The starting design is an antibody Fv directed at an integrase from Burkholderiales, possibly a single domain of that protein.

Target: MNGVPEDFPRGDTAATIPGAQPKFIARKIDGRYVVGLTKEERHERWKYCEDLAQQLADRTLRKHAAGLISDFDAFYKETEQRVRGQGWDLSNEEVIWLMKRTQILAASPL

Starting design: VH: EVQLVESGGGVVQPGRSLRLSCAASEFTLSKYNLHWVRQAPGKGLEWVALINPFRGKTYYADSVKGRFTISRDNSKNTLYLQMNSLRAEDTAVYYCARLGNFTWPPEDDREVWGQGTTVTVSS VL: EIVMTQSPAFMSATPGDKVNISCKASQDISMSVNWYQQKPGEAAIFIIQEVDDLQPGISPRFSGSGYGTDFTLTINNIESEDAAYYFCLQTYNNPYTFGGGTKVEIK

Predicted complex (target, then binder):
Amino acid sequence: MNGVPEDFPRGDTAATIPGAQPKFIARKIDGRYVVGLTKEERHERWKYCEDLAQQLADRTLRKHAAGLISDFDAFYKETEQRVRGQGWDLSNEEVIWLMKRTQILAASPL
Amino acid sequence: EVQLVESGGGVVQPGRSLRLSCAASEFTLSKYNLHWVRQAPGKGLEWVALINPFRGKTYYADSVKGRFTISRDNSKNTLYLQMNSLRAEDTAVYYCARLGNFTWPPEDDREVWGQGTTVTVSS
Amino acid sequence: EIVMTQSPAFMSATPGDKVNISCKASQDISMSVNWYQQKPGEAAIFIIQEVDDLQPGISPRFSGSGYGTDFTLTINNIESEDAAYYFCLQTYNNPYTFGGGTKVEIK
Repeated sequence: MNGVPEDFPRGDTAATIPGAQPKFIARKIDGRYVVGLTKEERHERWKYCEDLAQQLADRTLRKHAAGLISDFDAFYKETEQRVRGQGWDLSNEEVIWLMKRTQILAASPL
Repeated sequence: EVQLVESGGGVVQPGRSLRLSCAASEFTLSKYNLHWVRQAPGKGLEWVALINPFRGKTYYADSVKGRFTISRDNSKNTLYLQMNSLRAEDTAVYYCARLGNFTWPPEDDREVWGQGTTVTVSS
Repeated sequence: EIVMTQSPAFMSATPGDKVNISCKASQDISMSVNWYQQKPGEAAIFIIQEVDDLQPGISPRFSGSGYGTDFTLTINNIESEDAAYYFCLQTYNNPYTFGGGTKVEIK
């Protein structure tokens, strides 16, 4: 039972509506109201994002080895834009976590 | 072995409906982007539709938007393409695929195509 | 949607030739081009990911280059088994779009 990292998003950030106070949005699940991700949903989202981060890190290492990265900051910004444009049904918080995790994995000795 | 197998093709009249199925073996469909791609006789490849992992957001080519619906049944590990209001120009071999994107997945998660199923729309 | 324009539509080559197939995008798509080979009556085979990443099992005679809007698939020392249609695919934005294809015949 490996736990989801504490920094992984919980999906409980208050919704922001222009001109209104932020409010939490609840879902009805099995007769109960739930704010954010259930434990099971969070674990599934984390495993998906961790797998993506590994794939993106491997891509980064391959492109670097091919001499195609001259500016890592620009490369990661472009990578994030592509992630957001793929329509992968990732929340903003998940994309932020994903990009941070990708950079950690690409910098780590293997 | 990782496989995709299409079924449900056939001959139908214009204006009718048909549902294609794509059964996956040895991987969980809901974890991947799944696509339908078609090829009319003697023509090139045309991307048709996509369903994303998990919550299943969908995208369509302009040529089929409003008429085709991509979906999946996670309990059966099966992808579907519901084709309504069929036209002669929808005649093609239809492939389901787990297409590669810009990431670099492990070998077992890489691109795989089905063998295709033929849809013929003729009066 | 992003239009991918392939050229030439058709070419004939002699074994041993170096062949270049062009794919042009209607907008900047960075490195987001994949290449496919399709022999008659067969499903497409994925040969190159994201400009230049050769897929496992694909001959190193295949290579790719380009960035932004102009992309090239190169087949060095072409062989008779390379006779096929070749397609580019952009994966920058949904909807994904294929190029119109290039038919390569070997004399």

Residues are numbered sequentially along each chain, not by an antibody scheme. Nothing here is measured: all structures and effects on binding are computed.

The Fv lies across a helical face and an adjoining loop. Acidic VL E50, D52 and D53 meet the target's basic patch of R59, R62, K63 and R82, while VL M31 rests against target K63 and F75. VH F102 sits among target L56, R59, R82, Q86 and W88. CDR-H2 and CDR-L3 form hydrogen bonds around target Q86 and G87. This design is the first reference, and each trial is compared with the best design so far.

## Trial 1: VL M31E

Following VL M31E, the Fv is predicted to bind about as strongly as before. Glutamate trades methionine's packing against target K63 and F75 for salt bridges to R59 and K63. VL E50 and D52 lose their own bridges to K63, so the new charge may simply compete with them. The reference stays.

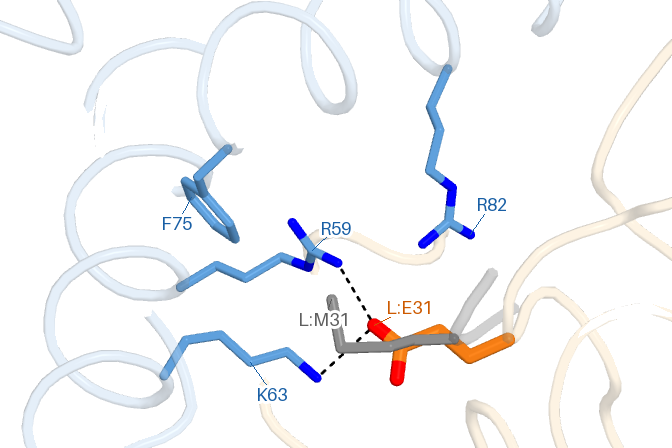
VL M31E near target R59, K63, F75 and R82, with the old side chain gray, the new one orange and target residues blue. Throughout, dashed lines are the polar contacts of just the one model drawn; only those that persist from model to model count as bonds in the text.

## Trial 2: VL E50A

Under VL E50A, predicted affinity goes down. This CDR-L2 glutamate bridges target R59, K63 and R82, which alanine cannot do. The variant has no reliable modelled pose, but lost charge pairing is the likely cause. E50 stays.

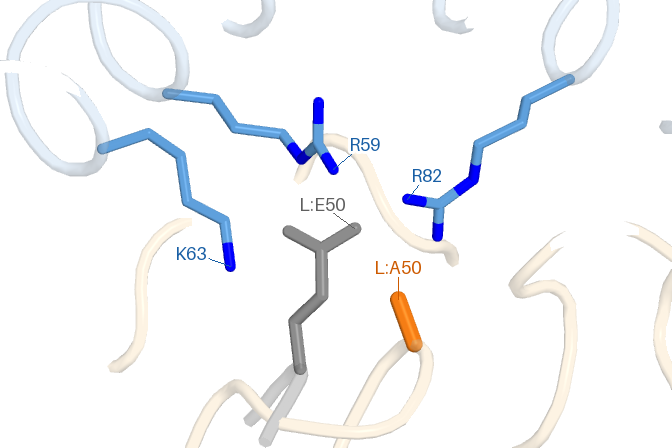
VL E50A with target R59, K63 and R82.

## Trial 3: VH N52D

VH N52D yields an equivalent binder in the prediction. Asparagine hydrogen-bonds to the backbone of target G87 and touches W88; aspartate only lies against G87. The lost contacts seem dispensable, and the reference stands.

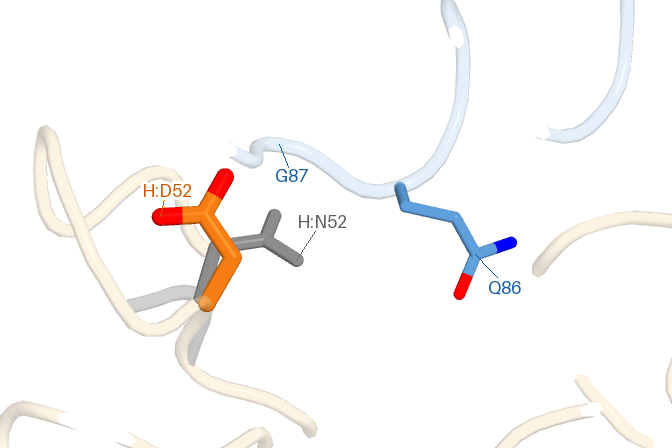
VH N52D with target Q86 and G87, the old binder overlaid on the new pose.

## Trial 4: VH F102H and VL Y92F

Judged against the reference, the variant with VH F102H and VL Y92F has a looser predicted hold. Smaller, more polar histidine may suit the site around target L56 and W88 poorly. VL Y92 bonds to target Q86 through its backbone, which phenylalanine could also do. Without a dependable pose or separate tests, the cause is uncertain. Neither change is kept.

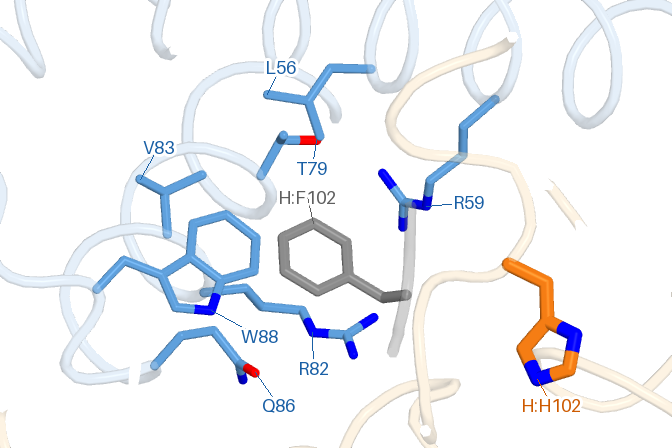
VH F102H near target L56, R59, R82 and W88, the variant overlaid on the earlier pose.

## Trial 5: VL T91D

Following VL T91D, the Fv is predicted to bind more strongly. Threonine in CDR-L3 offers a backbone hydrogen bond to target Q86; aspartate instead forms a salt bridge with R82. VH F54 also gains contact with target D89. The new charge pair plausibly explains the gain, and this variant becomes the reference.

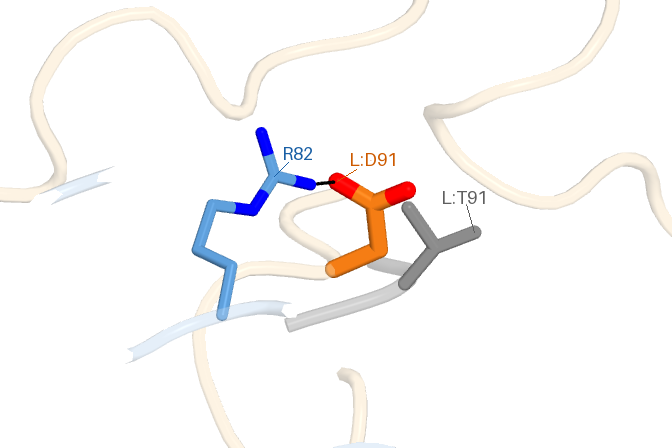
VL T91D with target R82.

## Trial 6: VL S30A

Under VL S30A, computed affinity holds steady. In the current reference, serine only grazes target E78, and alanine does the same, so the hydroxyl appears to add little. The change is not adopted.

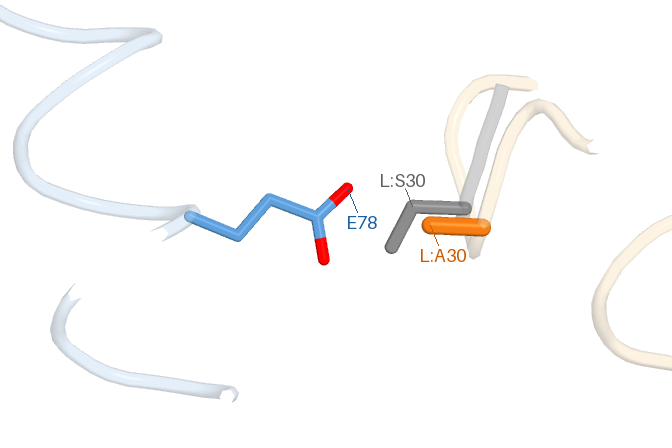
VL S30A with target E78.

## Trial 7: VH F54Y and VL D91N

Combining VH F54Y with VL D91N gives an impaired binder, as modelled. Tyrosine loses phenylalanine's packing with target Y48 and only brushes D89. Neutral asparagine reduces the salt bridge with target R82 to a hydrogen bond. Either loss could be responsible, and both changes are dropped.

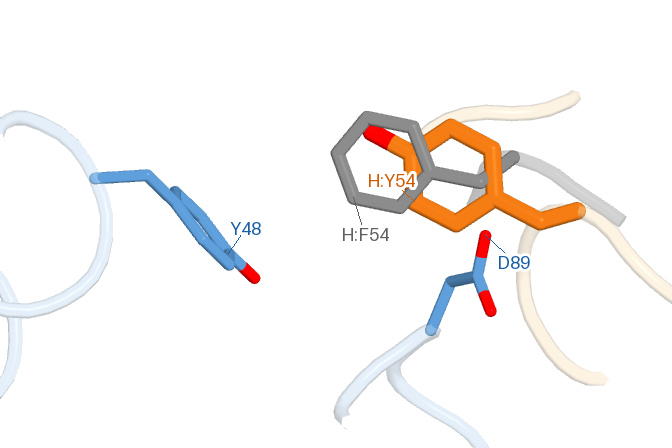
VH F54Y with target Y48 and D89.

## Trial 8: VH F102Y and VL Y96F

With VH F102Y and VL Y96F, the predicted hold is neither firmer nor looser. Tyrosine keeps contact with target R59 but leaves R82 and Q86, and neighbouring CDR-H3 residues lose packing. Neither ring at VL 96 steadily engages the target. The contacts do not explain why these losses are tolerated. The reference remains.

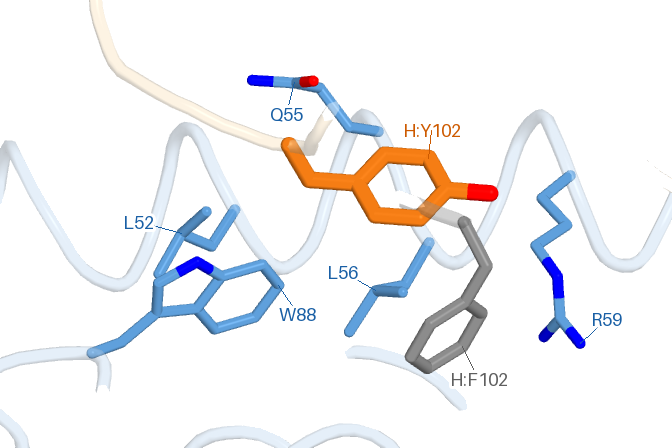
VH F102Y near target L56, R59 and W88, the old binder overlaid on the new pose.

## Trial 9: VH F54L and VH Y59E

Following VH F54L and VH Y59E, the Fv is expected to bind more weakly. Leucine keeps target Y48 but exchanges D89 for E44, and VH P53 loses target W88. Position 59 only skims the target before and after. Poorer CDR-H2 packing may be the cost, though neither change is isolated. Both are discarded.

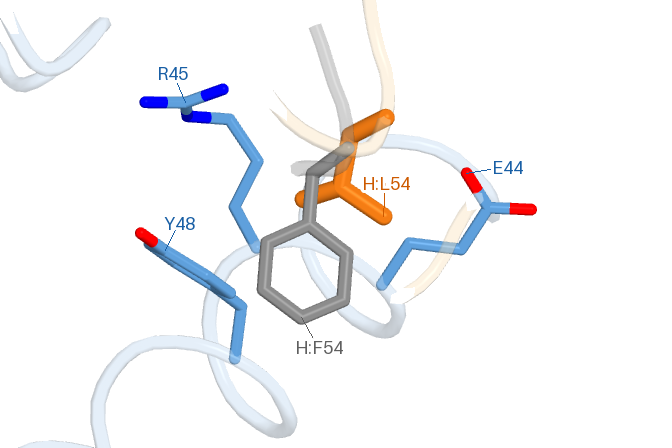
VH F54L with target E44, R45 and Y48, the old binder overlaid on the new pose.

## Trial 10: VL M31E

Under VL M31E, now alongside VL D91, predicted affinity falls. Glutamate again bridges target R59 and K63, but gives up packing with K63, L68 and F75. The pose shifts, rearranging CDR-H2 contacts. A change that was neutral earlier may cost more once methionine also reaches L68. M31 is retained.

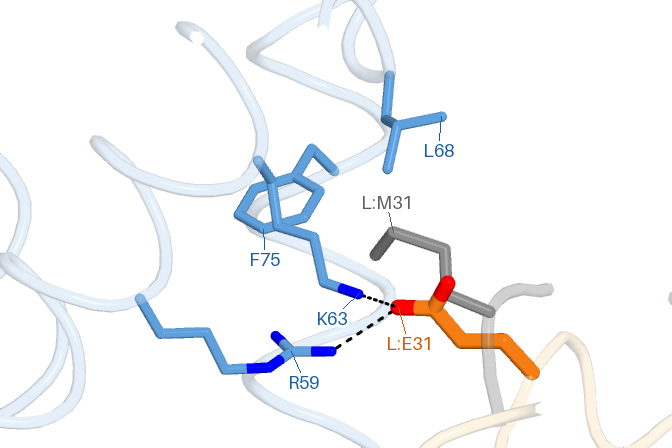
VL M31E with target R59, K63, L68 and F75.

## Trial 11: VH P106E and VL M31Y

The verdict on VH P106E with VL M31Y is a poorer predicted binder. Proline lies against target R62, whereas glutamate ends up near the like charge of D51. Tyrosine keeps target K63 and F75 but misses L68. Repulsion, lost packing or both may contribute, and the reference is unchanged.

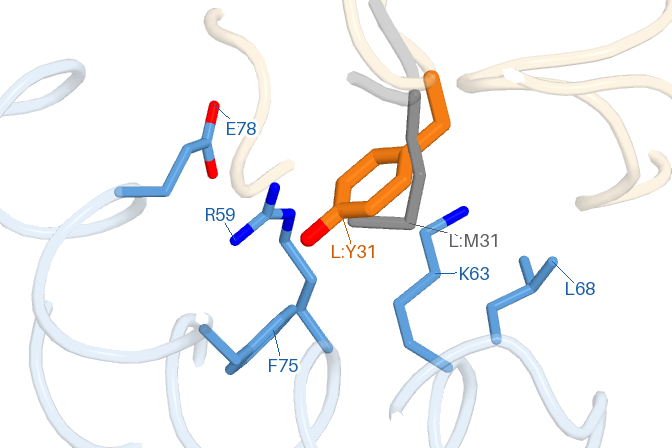
VL M31Y near target K63, L68 and F75.

## Trial 12: VH F102E

Against the reference, VH F102E loosens the modelled hold. The ring lies against target R59, R82 and Q86, while glutamate makes only glancing contact with Q86 and W88. VH T103 also loses its hydrogen bond to target Q55. Despite the nearby arginines, this site seems to need a broad surface more than a negative charge. The change is rejected.

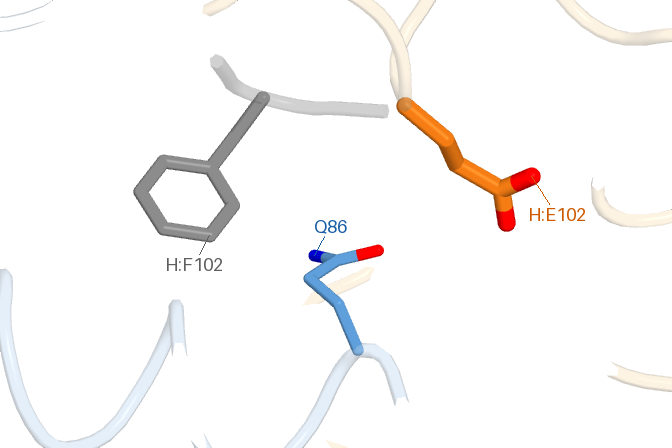
VH F102E with target Q86, the old binder overlaid on the new pose.

## Trial 13: VH N52R

Following VH N52R, predicted binding is about as strong as before. Arginine keeps the bond asparagine now makes to the target Q86 backbone, and adds bonds to the G85 backbone and Q86 side chain. These may merely replace bonds to water. The reference stays.

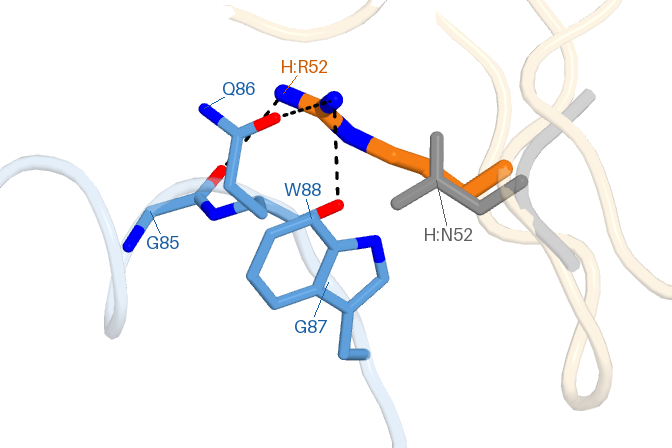
VH N52R with target G85, Q86, G87 and W88.

## Trial 14: VH F102W and VL S32A

Under VH F102W and VL S32A, predicted affinity goes up. Tryptophan keeps target R59 and R82 and, in place of Q86, reaches hydrophobic L56 and V83. Alanine gives up serine's hydrogen bond to target R82, while VH N33 gains one to the Q86 backbone. Fuller packing by the larger ring is a plausible explanation, but the changes are not tested apart. Both enter the new reference.

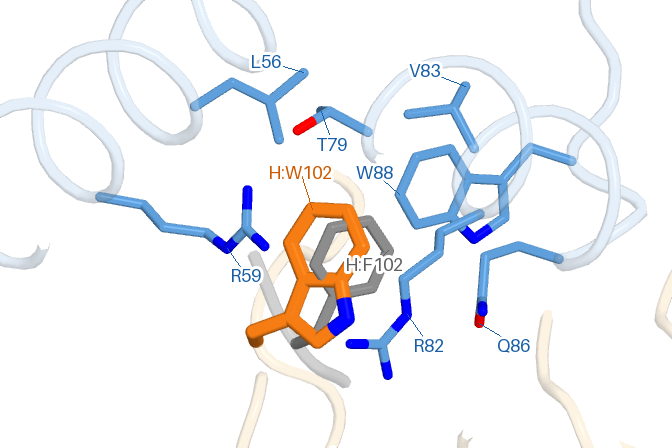
VH F102W among target L56, R59, R82, V83 and W88.

## Trial 15: VL M31E

On this reference, VL M31E gives a much weaker predicted binder. Salt bridges to target R59 and K63 again replace packing with K63, L68 and F75. The pose shifts, VH N33 loses its bond to the target Q86 backbone, and VH R55 approaches the like-charged target R45. Methionine probably helps hold this pose, and it stays.

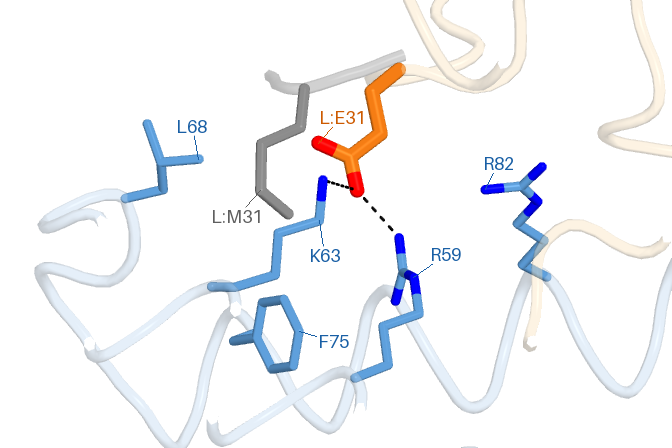
VL M31E near target R59, K63, L68, F75 and R82.

## Trial 16: VH P105Y

Compared with the reference, VH P105Y has a looser computed hold. Proline rests on target Y48, but tyrosine only brushes Q55. Neighbouring VH P106 loses target D51, although VH R55 gains a salt bridge to target D89. Proline's rigidity may help shape CDR-H3, and it is kept.

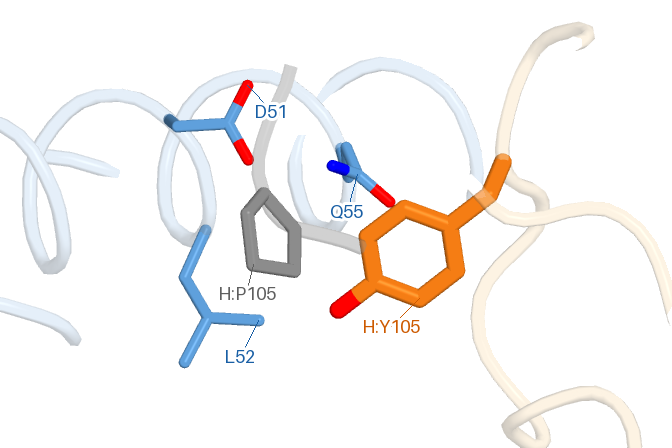
VH P105Y with target D51, L52 and Q55, the old binder overlaid on the new pose.

## Trial 17: VH P105Y and VL N93R

Following VH P105Y and VL N93R, the Fv is predicted to bind far more weakly. Tyrosine lies against target R62 instead of Y48. Arginine grazes target G85 and Q86, where asparagine has no steady contact. The pose shifts, and VH P53 loses target G87 and W88. The drop exceeds that with P105Y alone, suggesting that arginine adds a penalty, perhaps because this face is already basic. Neither is kept.

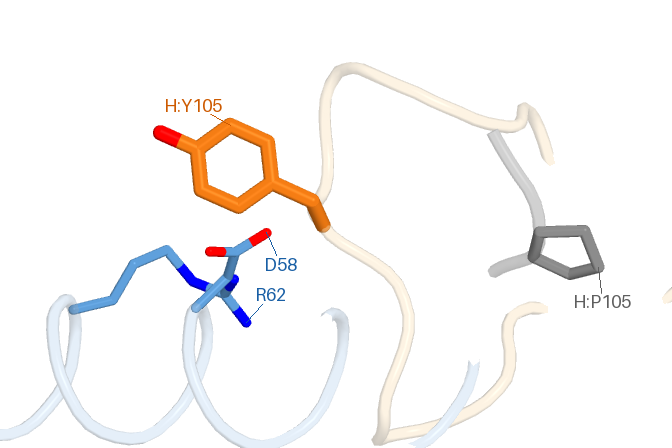
VH P105Y with target D58 and R62, the old binder overlaid on the new pose.

## Trial 18: VH T103L and VL Y92F

Under VH T103L and VL Y92F, expected affinity is essentially unchanged. Both original residues make only light contact. Leucine nestles against target Q55, L56 and W88, and phenylalanine against Q81 and R82. However, the pose shifts and VH N33 and P53 lose contacts with the target loop, so gains and losses may cancel. The reference stands.

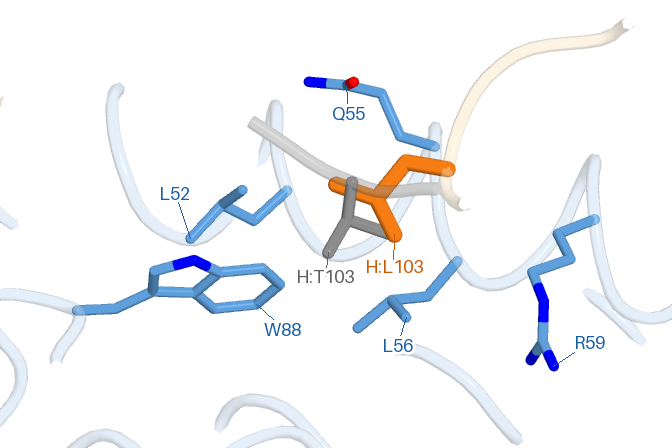
VH T103L near target Q55, L56 and W88.

## The resulting design

The best design comes from trial 14 and carries VL T91D, VL S32A and VH F102W. It is predicted to bind far better than the start, with moderate confidence in the modelled interface.

Final design: VH: EVQLVESGGGVVQPGRSLRLSCAASEFTLSKYNLHWVRQAPGKGLEWVALINPFRGKTYYADSVKGRFTISRDNSKNTLYLQMNSLRAEDTAVYYCARLGNWTWPPEDDREVWGQGTTVTVSS VL: EIVMTQSPAFMSATPGDKVNISCKASQDISMAVNWYQQKPGEAAIFIIQEVDDLQPGISPRFSGSGYGTDFTLTINNIESEDAAYYFCLQDYNNPYTFGGGTKVEIK

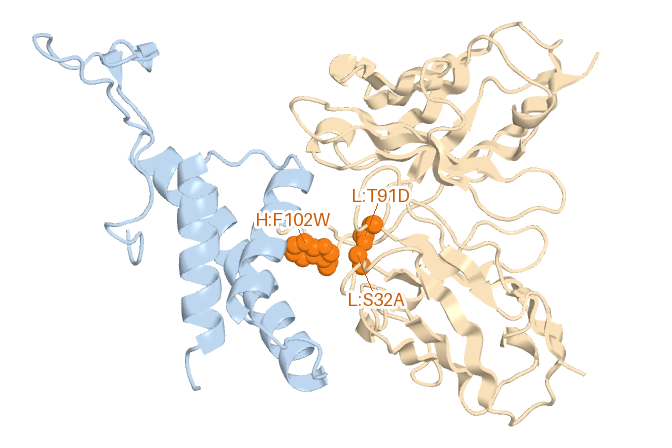
The final complex, with the target pale blue, the binder pale orange and side chains that differ from the start as orange spheres.

## What this target wants

The predictions favor acidic side chains facing the target's basic patch: VL E50 at R59, K63 and R82, and VL D91 at R82. VL D52 and D53 also pair with this patch but are untested.

Between the charges, the models favor packing. VH 102 suits a large aromatic, with tryptophan, introduced alongside VL A32, reaching target L56 and V83. VL 31 suits flexible, nonpolar methionine against target L68 and F75. VH P105 and, less certainly, VH F54 and P106 are worth preserving. VH 52 and VL 30 tolerate the substitutions tried.

The predictions argue against removing the VL E50 charge, placing glutamate at VL 31 or VH 102, or putting tyrosine at VH 105. Evidence from paired changes also cautions against VH E106 and VL R93. Even on this basic surface, a new salt bridge may not repay the packing it displaces.